# Nanobody variants against the bS18 alanine N-acetyltransferase

The target is [ribosomal protein bS18]-alanine N-acetyltransferase from Gammaproteobacteria.

Target sequence: MLRTLYPSDLDQLLTIENAVHVVPWTDTTFKACFQAGYVGWVVEIDKKIAGFIIISITIEECHILNLGVANEYQHQGWGRKLLQHALFHARDHGVGIAYLEVRRSNSRAIALYRKMKFHLVGERKDYYPTVSGHEDALIFAISLHDFK

Starting nanobody, numbered sequentially: QVQLVETGGGLVQPGGSLRLSCTASGFTSLLYIMNWVRQAPGKGLEWLSGIEILLGYTYYADSVKGRFTISRDNAKNTLYLQMNSLQPDDTAVYFCAKDGSPYPREVGNLGNFAYWGQGTQVTVSS

The predicted pose of the binder on its target:
Amino acid sequence: MLRTLYPSDLDQLLTIENAVHVVPWTDTTFKACFQAGYVGWVVEIDKKIAGFIIISITIEECHILNLGVANEYQHQGWGRKLLQHALFHARDHGVGIAYLEVRRSNSRAIALYRKMKFHLVGERKDYYPTVSGHEDALIFAISLHDFK
Amino acid sequence: QVQLVETGGGLVQPGGSLRLSCTASGFTSLLYIMNWVRQAPGKGLEWLSGIEILLGYTYYADSVKGRFTISRDNAKNTLYLQMNSLQPDDTAVYFCAKDGSPYPREVGNLGNFAYWGQGTQVTVSS
Repeated sequence: MLRTLYPSDLDQLLTIENAVHVVPWTDTTFKACFQAGYVGWVVEIDKKIAGFIIISITIEECHILNLGVANEYQHQGWGRKLLQHALFHARDHGVGIAYLEVRRSNSRAIALYRKMKFHLVGERKDYYPTVSGHEDALIFAISLHDFK
Repeated sequence: QVQLVETGGGLVQPGGSLRLSCTASGFTSLLYIMNWVRQAPGKGLEWLSGIEILLGYTYYADSVKGRFTISRDNAKNTLYLQMNSLQPDDTAVYFCAKDGSPYPREVGNLGNFAYWGQGTQVTVSS
């Protein structure tokens, strides 16, 4: 079941984040998002969080900041469901465009975004840290005017 | 209105340390990179360091790696540059600067910076 993400979800969000992301967000990063008033949703199954999304939304644009699905719930369409919900929310609030950034090496996420009709609009060279250096970020966007 | 204000410059002896601050106002988002840039007398602009504000990723020019440390305090909307082992050729006006557009850009590309502070003078001299 999709529901609003609350700051009280933090411990479960951190568990997912640490398991699925190359350089996980810290608790400080999540708390900064909560203090900034950024919004999100979780998929909850039997009182356990299976996945989450956090977005920043302004009058003009939406940014997908983080999207994570717990390992045992992957490949069941939850990532797409969370993303669709966030985009519908942004569109329903009058937002015309959504952006996200993704590691160049993250082929699975890139495939999802292309299937959802995001298109590549740019890159940030050497944006993401790696163990030994940095990796480019690809920047994707989707128009919400026509989003169905 | 976006405003960036640097403080903490001054006169320091060679080998000394100094911490610069940059207070930012008028931003409603955490989705940007803040940067330190300097301009020595009679020289062009030199990018030194950047930090992604939300995630804390840091970037350094080779010329300052190991001597300078960028950090921020998001609760205070303040960017810091800790400068150690200062030498006379570090004498410059130091600016904080912000990218003008979220996309597309490179980290450390001076041409992408749309917002600049007024600068603070650092002088390293006996």

All structures and binding changes here are computed predictions, unconfirmed by measurement.

## Round 1: L30G

In the binder's CDR1, Leu30 rests against target Ala32 and makes a backbone hydrogen bond to target Tyr38. What does L30G do?

Result: Binding is predicted to weaken greatly, and the starting sequence remains the working design. The variant cannot be placed reliably on the target. Glycine probably sacrifices packing and loosens the loop.

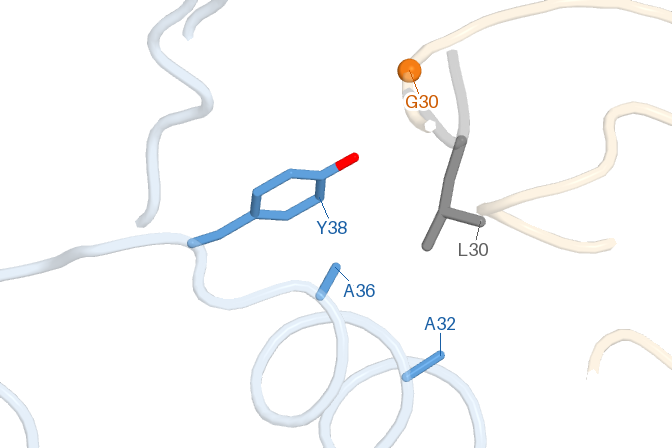
L30G with target Ala32, Ala36 and Tyr38 (old side chain gray, new orange, target blue). Only one of the repeated predictions is pictured each time, with dashes for its possible hydrogen bonds; a bond that most other predictions lack is treated as absent in the text.

## Round 2: S29V

Binder Ser29 only grazes target Tyr38. How does S29V fare?

Result: It underperforms in silico and is dropped. No reliable bound arrangement emerges, so contacts cannot explain the loss.

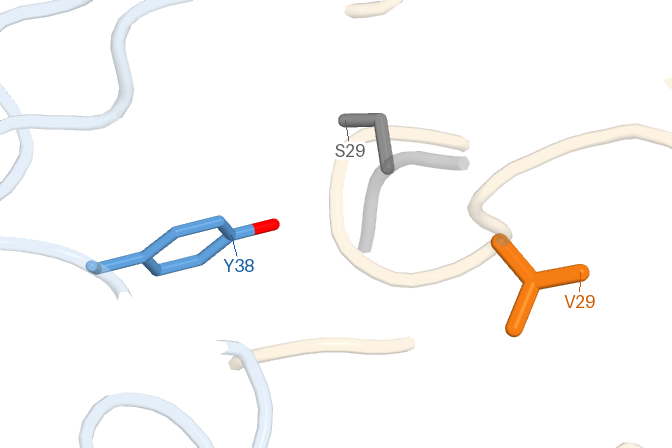
S29V overlaid on the earlier design's pose, beside target Tyr38.

## Round 3: E52D/L55R

In CDR2, Glu52 lies against target Tyr127, and Leu55 against target Trp25. What follows from E52D/L55R?

Result: The variant is predicted to bind more tightly and becomes the working design. Both new residues hydrogen-bond to target Tyr127. Arg55 still contacts Trp25, adding a salt bridge to target Glu101 and a hydrogen bond to the backbone of target Leu65. This polar network plausibly explains the gain, though the pair's contributions are not separated here.

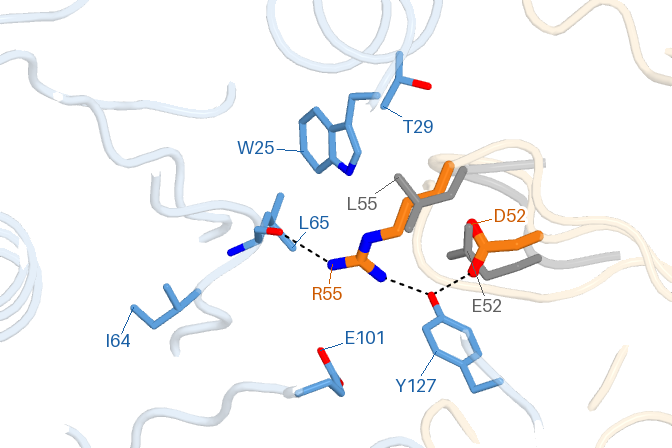
E52D/L55R with target Trp25, Leu65, Glu101 and Tyr127.

## Round 4: D52S

Binder Asp52 now touches target Tyr127 and hydrogen-bonds to it. What happens with D52S?

Result: The swap is computed to be unfavorable, so Asp52 stays. Serine scarcely reaches Tyr127 and is probably too short to replace the carboxylate.

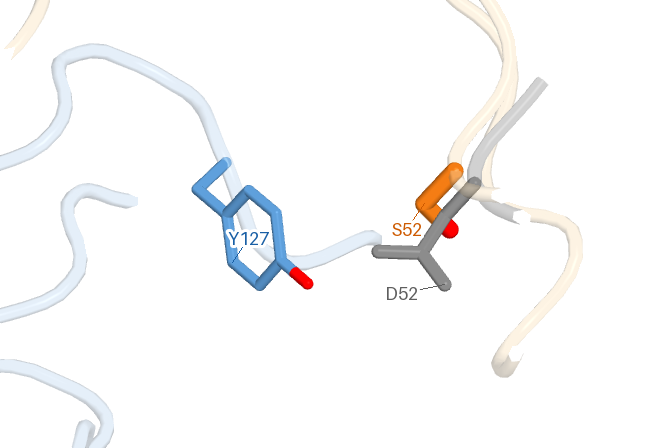
D52S beside target Tyr127.

## Round 5: S29L/Y103K

Binder Ser29 skims target Tyr38. In CDR3, Tyr103 hydrogen-bonds to target His63 and nestles against His63, Tyr99 and Ile139. How does S29L/Y103K compare?

Result: It is predicted to bind more weakly and is discarded. Leu29 finds no lasting contact, Lys103 merely brushes target Arg124, and binder Leu30 loses its hydrogen bond to Tyr38. Lysine probably suits this largely hydrophobic patch poorly, but either swap could contribute.

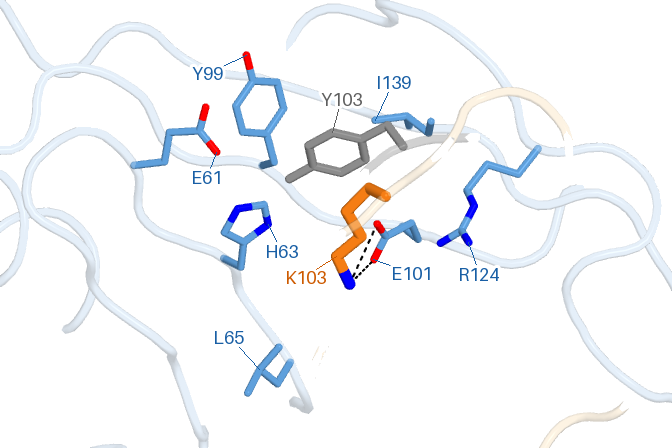
Y103K among target His63, Tyr99, Arg124 and Ile139.

## Round 6: L30T

Binder Leu30 retains its packing with target Ala32 and its backbone bond to target Tyr38. What does L30T change?

Result: Threonine underperforms leucine in silico and is not kept. It hydrogen-bonds to Tyr38 but loses the Ala32 contact, suggesting that this target helix prefers a longer nonpolar partner.

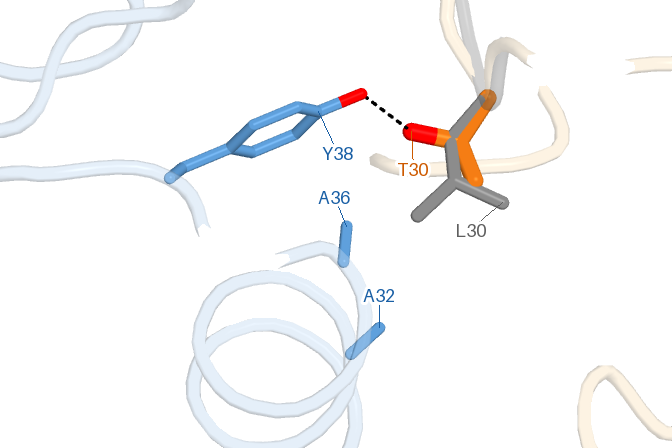
L30T with target Ala32, Ala36 and Tyr38.

## Round 7: P104S/N112D

In CDR3, Pro104 lightly touches target Arg124, while Asn112 has no consistent target contact. What is the effect of P104S/N112D?

Result: The pair is computed to be favorable and joins the working design. Ser104 makes a backbone hydrogen bond to Arg124, Asp112 remains unengaged, and binder Thr58 loses a backbone bond to target His134. Removing proline may free the loop to meet Arg124, but neither swap is tested alone.

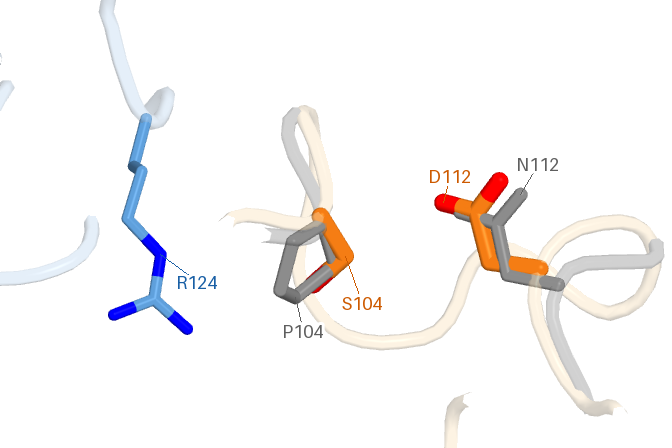
P104S/N112D with target Arg124.

## Round 8: R105M

The backbone of binder Arg105 hydrogen-bonds to that of target Lys125. How does R105M perform?

Result: Predicted binding is essentially unchanged, and Arg105 stays. Methionine only skims target Glu123, Arg124 and Lys125. Other contacts may compensate: binder Glu106 settles against Lys125, and binder Thr58 regains its bond to target His134.

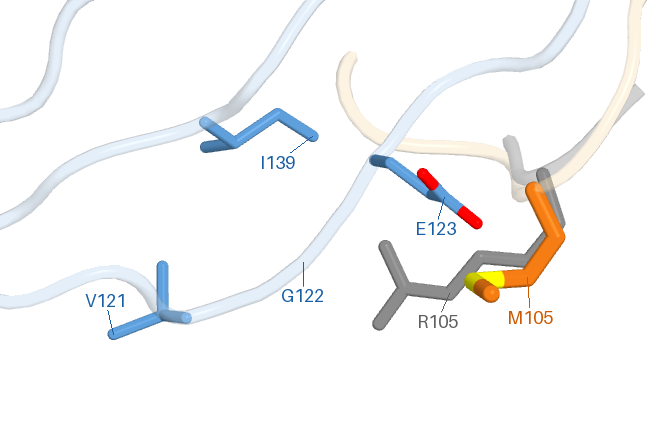
R105M near target Val121, Gly122, Glu123 and Ile139.

## Round 9: Y57D

Tyr57 in CDR2 lies along the target loop at Tyr127, Tyr128 and Pro129. What does Y57D do?

Result: It is predicted to weaken binding sharply and is rejected. Aspartate retains only the Pro129 contact. Binder Asp52 also loses its packing with Tyr127, and binder Arg55 its bond to target Leu65. The aromatic ring likely both covers the loop and steadies its neighbors.

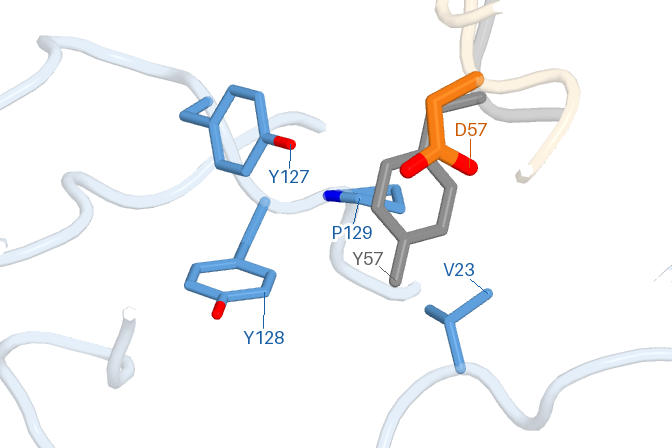
Y57D with target Val23, Tyr127, Tyr128 and Pro129.

## Round 10: V107I

Val107 in CDR3 makes glancing contact with target Lys125. How does V107I, one carbon larger, compare?

Result: It outperforms the working design in silico and is carried forward. Ile107 brushes target Arg124, Lys125 and Tyr127. Extra nonpolar surface may help, although such light contacts do not clearly explain the gain.

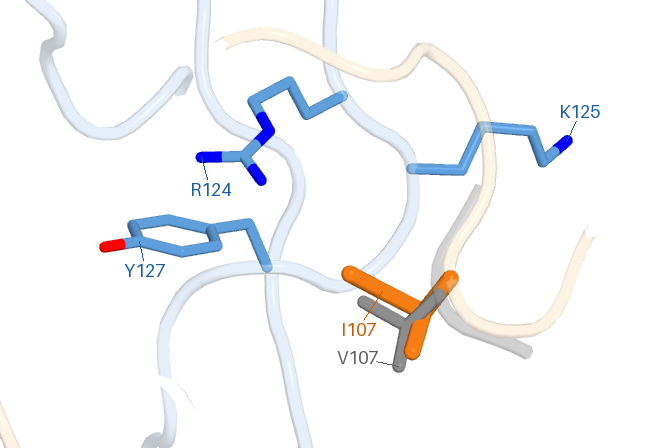
V107I near target Arg124, Lys125 and Tyr127.

## Round 11: Y103L

Binder Tyr103 contacts target His63, Tyr99, Glu101 and Ile139, with a hydrogen bond to His63. What follows from Y103L?

Result: The two designs perform about equally in silico, so Tyr103 stays. Leucine still fits against Tyr99 and Ile139, though the His63 bond and binder Arg55's salt bridge to Glu101 disappear. Hydrophobic packing seems to matter more here than the hydroxyl.

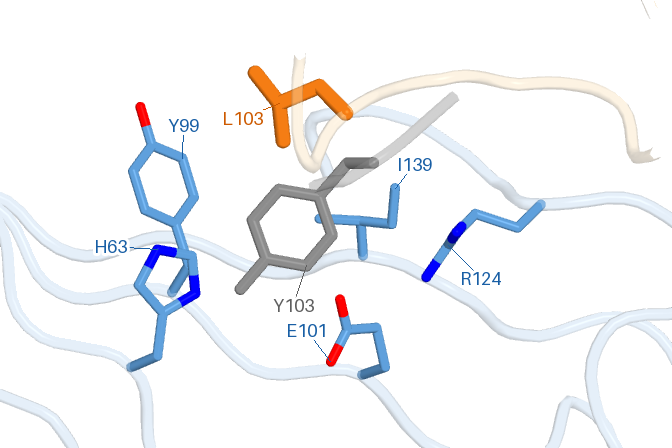
Y103L among target His63, Tyr99, Glu101 and Ile139.

## Round 12: R55K/Y59E

Binder Arg55 links target Leu65, Glu101 and Tyr127. Tyr59, also in CDR2, lies against target Tyr127 and His134 and hydrogen-bonds to the Tyr127 backbone. How does R55K/Y59E fare?

Result: The variant is predicted to bind far more weakly and is dropped. Lys55 keeps the Glu101 salt bridge and touches target Trp25 but lacks arginine's hydrogen bonds. Glu59 only grazes target Asp126, another acid. Lost bonding and lost aromatic packing may both contribute.

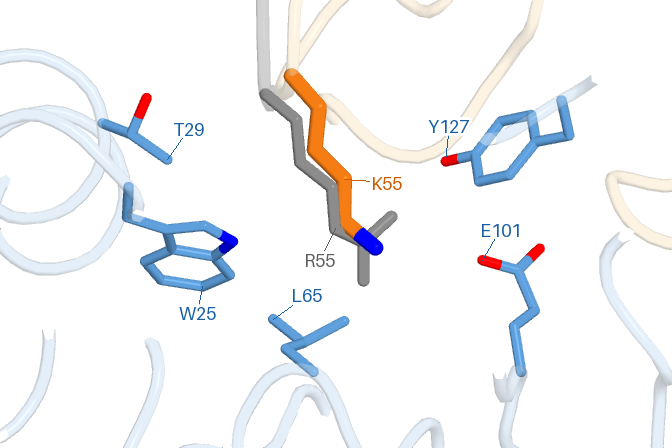
R55K with target Trp25, Leu65, Glu101 and Tyr127.

## Round 13: L31Y/Y57N

Leu31 in CDR1 sits on the target strand at His63 and Leu65, while binder Tyr57 covers target Tyr127 through Pro129. What happens with L31Y/Y57N?

Result: The pair is computed to be strongly unfavorable and is discarded, with no dependable model of the complex. Tyrosine might crowd the strand and asparagine might leave the loop uncovered, but the cause is unresolved.

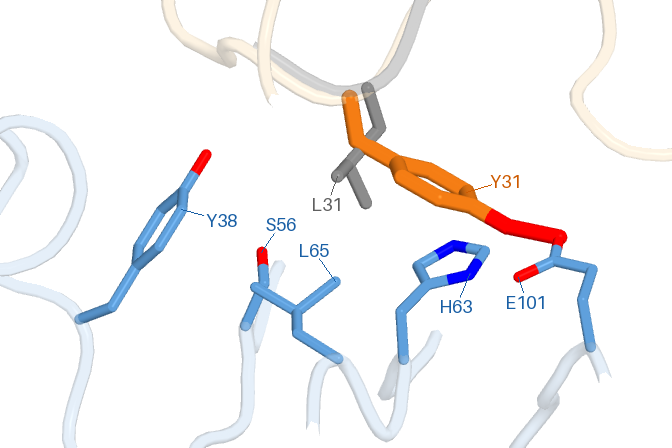
L31Y near target Tyr38, His63, Leu65 and Glu101.

## Round 14: Y59F

Binder Tyr59 contacts target Tyr127 and His134 and bonds to the Tyr127 backbone. What does removing its hydroxyl with Y59F do?

Result: Binding is predicted to weaken, so Tyr59 stays. Phenylalanine preserves the packing without the hydrogen bond, suggesting that the hydroxyl itself contributes.

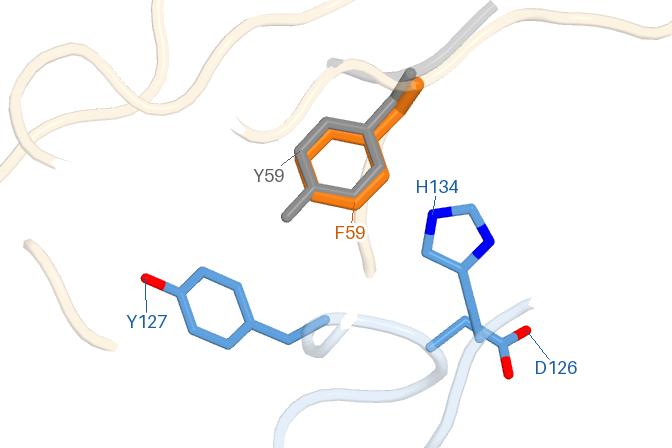
Y59F with target Asp126, Tyr127 and His134.

## Round 15: E106Y

Glu106 in CDR3 has no stable contact with the target. How does E106Y compare?

Result: The swap is predicted to strengthen binding and enters the working design. Tyr106 rests against target Lys125, and binder Arg105 gains a salt bridge to target Glu123. These apparently outweigh the lost contacts of binder Leu54 with target Cys33 and binder Pro102 with target Arg124.

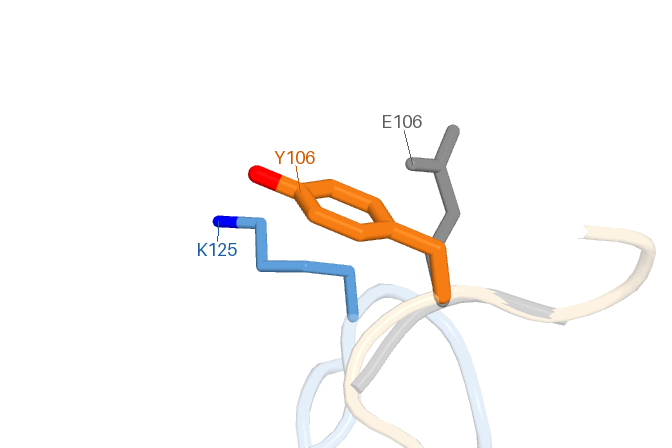
E106Y beside target Lys125.

## Round 16: R55L/R105E

Binder Arg55 bonds to target Leu65, Glu101 and Tyr127, while binder Arg105 pairs with target Glu123 and the Lys125 backbone. What is the effect of R55L/R105E?

Result: The pair underperforms in silico and is not kept. Leu55 trades the polar network for contact with target Trp25. Glu105 retains the backbone bond but puts negative charge beside Glu123. Either change could account for the decline.

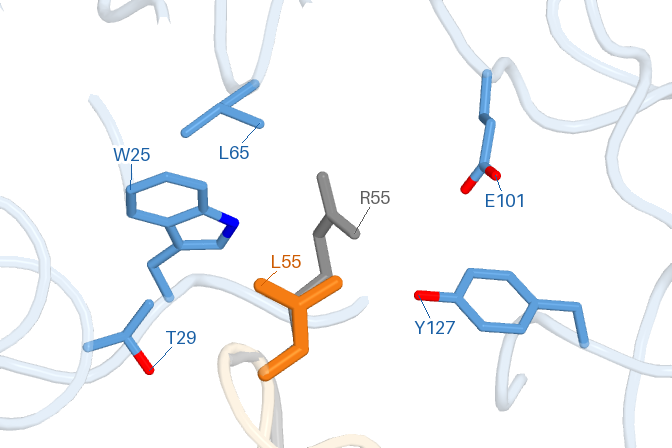
R55L with target Trp25, Leu65, Glu101 and Tyr127.

## Round 17: R55I

Binder Arg55 still ties together target Leu65, Glu101 and Tyr127. What does R55I do alone?

Result: It is computed to be unfavorable, and Arg55 stays. Isoleucine contacts target Trp25 and makes a backbone hydrogen bond to target Thr29, which apparently cannot replace arginine's polar network.

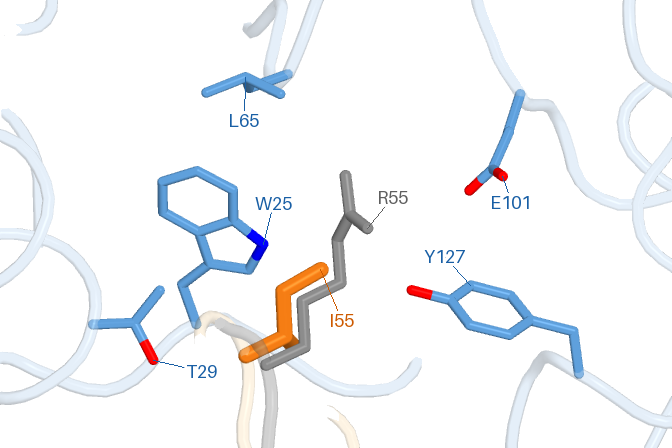
R55I with target Trp25, Thr29, Leu65, Glu101 and Tyr127.

## The final design and what the target wants

The best design carries E52D/L55R/P104S/E106Y/V107I/N112D. It is predicted to bind far more tightly than the start, through a confidently modelled interface.

Final sequence: QVQLVETGGGLVQPGGSLRLSCTASGFTSLLYIMNWVRQAPGKGLEWLSGIDILRGYTYYADSVKGRFTISRDNAKNTLYLQMNSLQPDDTAVYFCAKDGSPYSRYIGNLGDFAYWGQGTQVTVSS

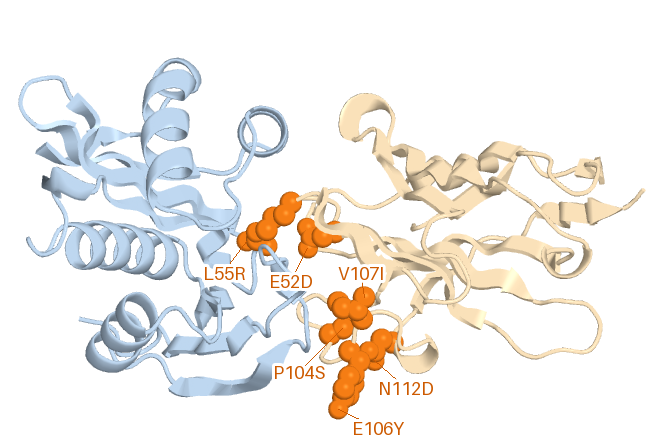
The final complex, with the target pale blue, the binder pale orange and side chains that differ from the start as orange spheres.

The predictions favor a CDR2 built around target Tyr127: Asp52 to hydrogen-bond with it, Arg55 to link it to target Glu101 and Leu65, an aromatic ring at 57, and tyrosine with its hydroxyl at 59. In CDR1, they favor leucine at 30 against the target helix, while Leu31 covers the strand.

In CDR3, they favor hydrophobic bulk at 103, either tyrosine or leucine, along with Tyr106 against target Lys125 and isoleucine at 107. Binder Ser104 and Asp112 are supported only as a pair.

They disfavor valine at binder position 29, small residues at 30, serine at 52, aliphatic residues at 55 and aspartate at 57. Lysine at 55 or 103, glutamate at 59 or 105, and tyrosine at 31 also warrant caution, although each appears only in a double swap.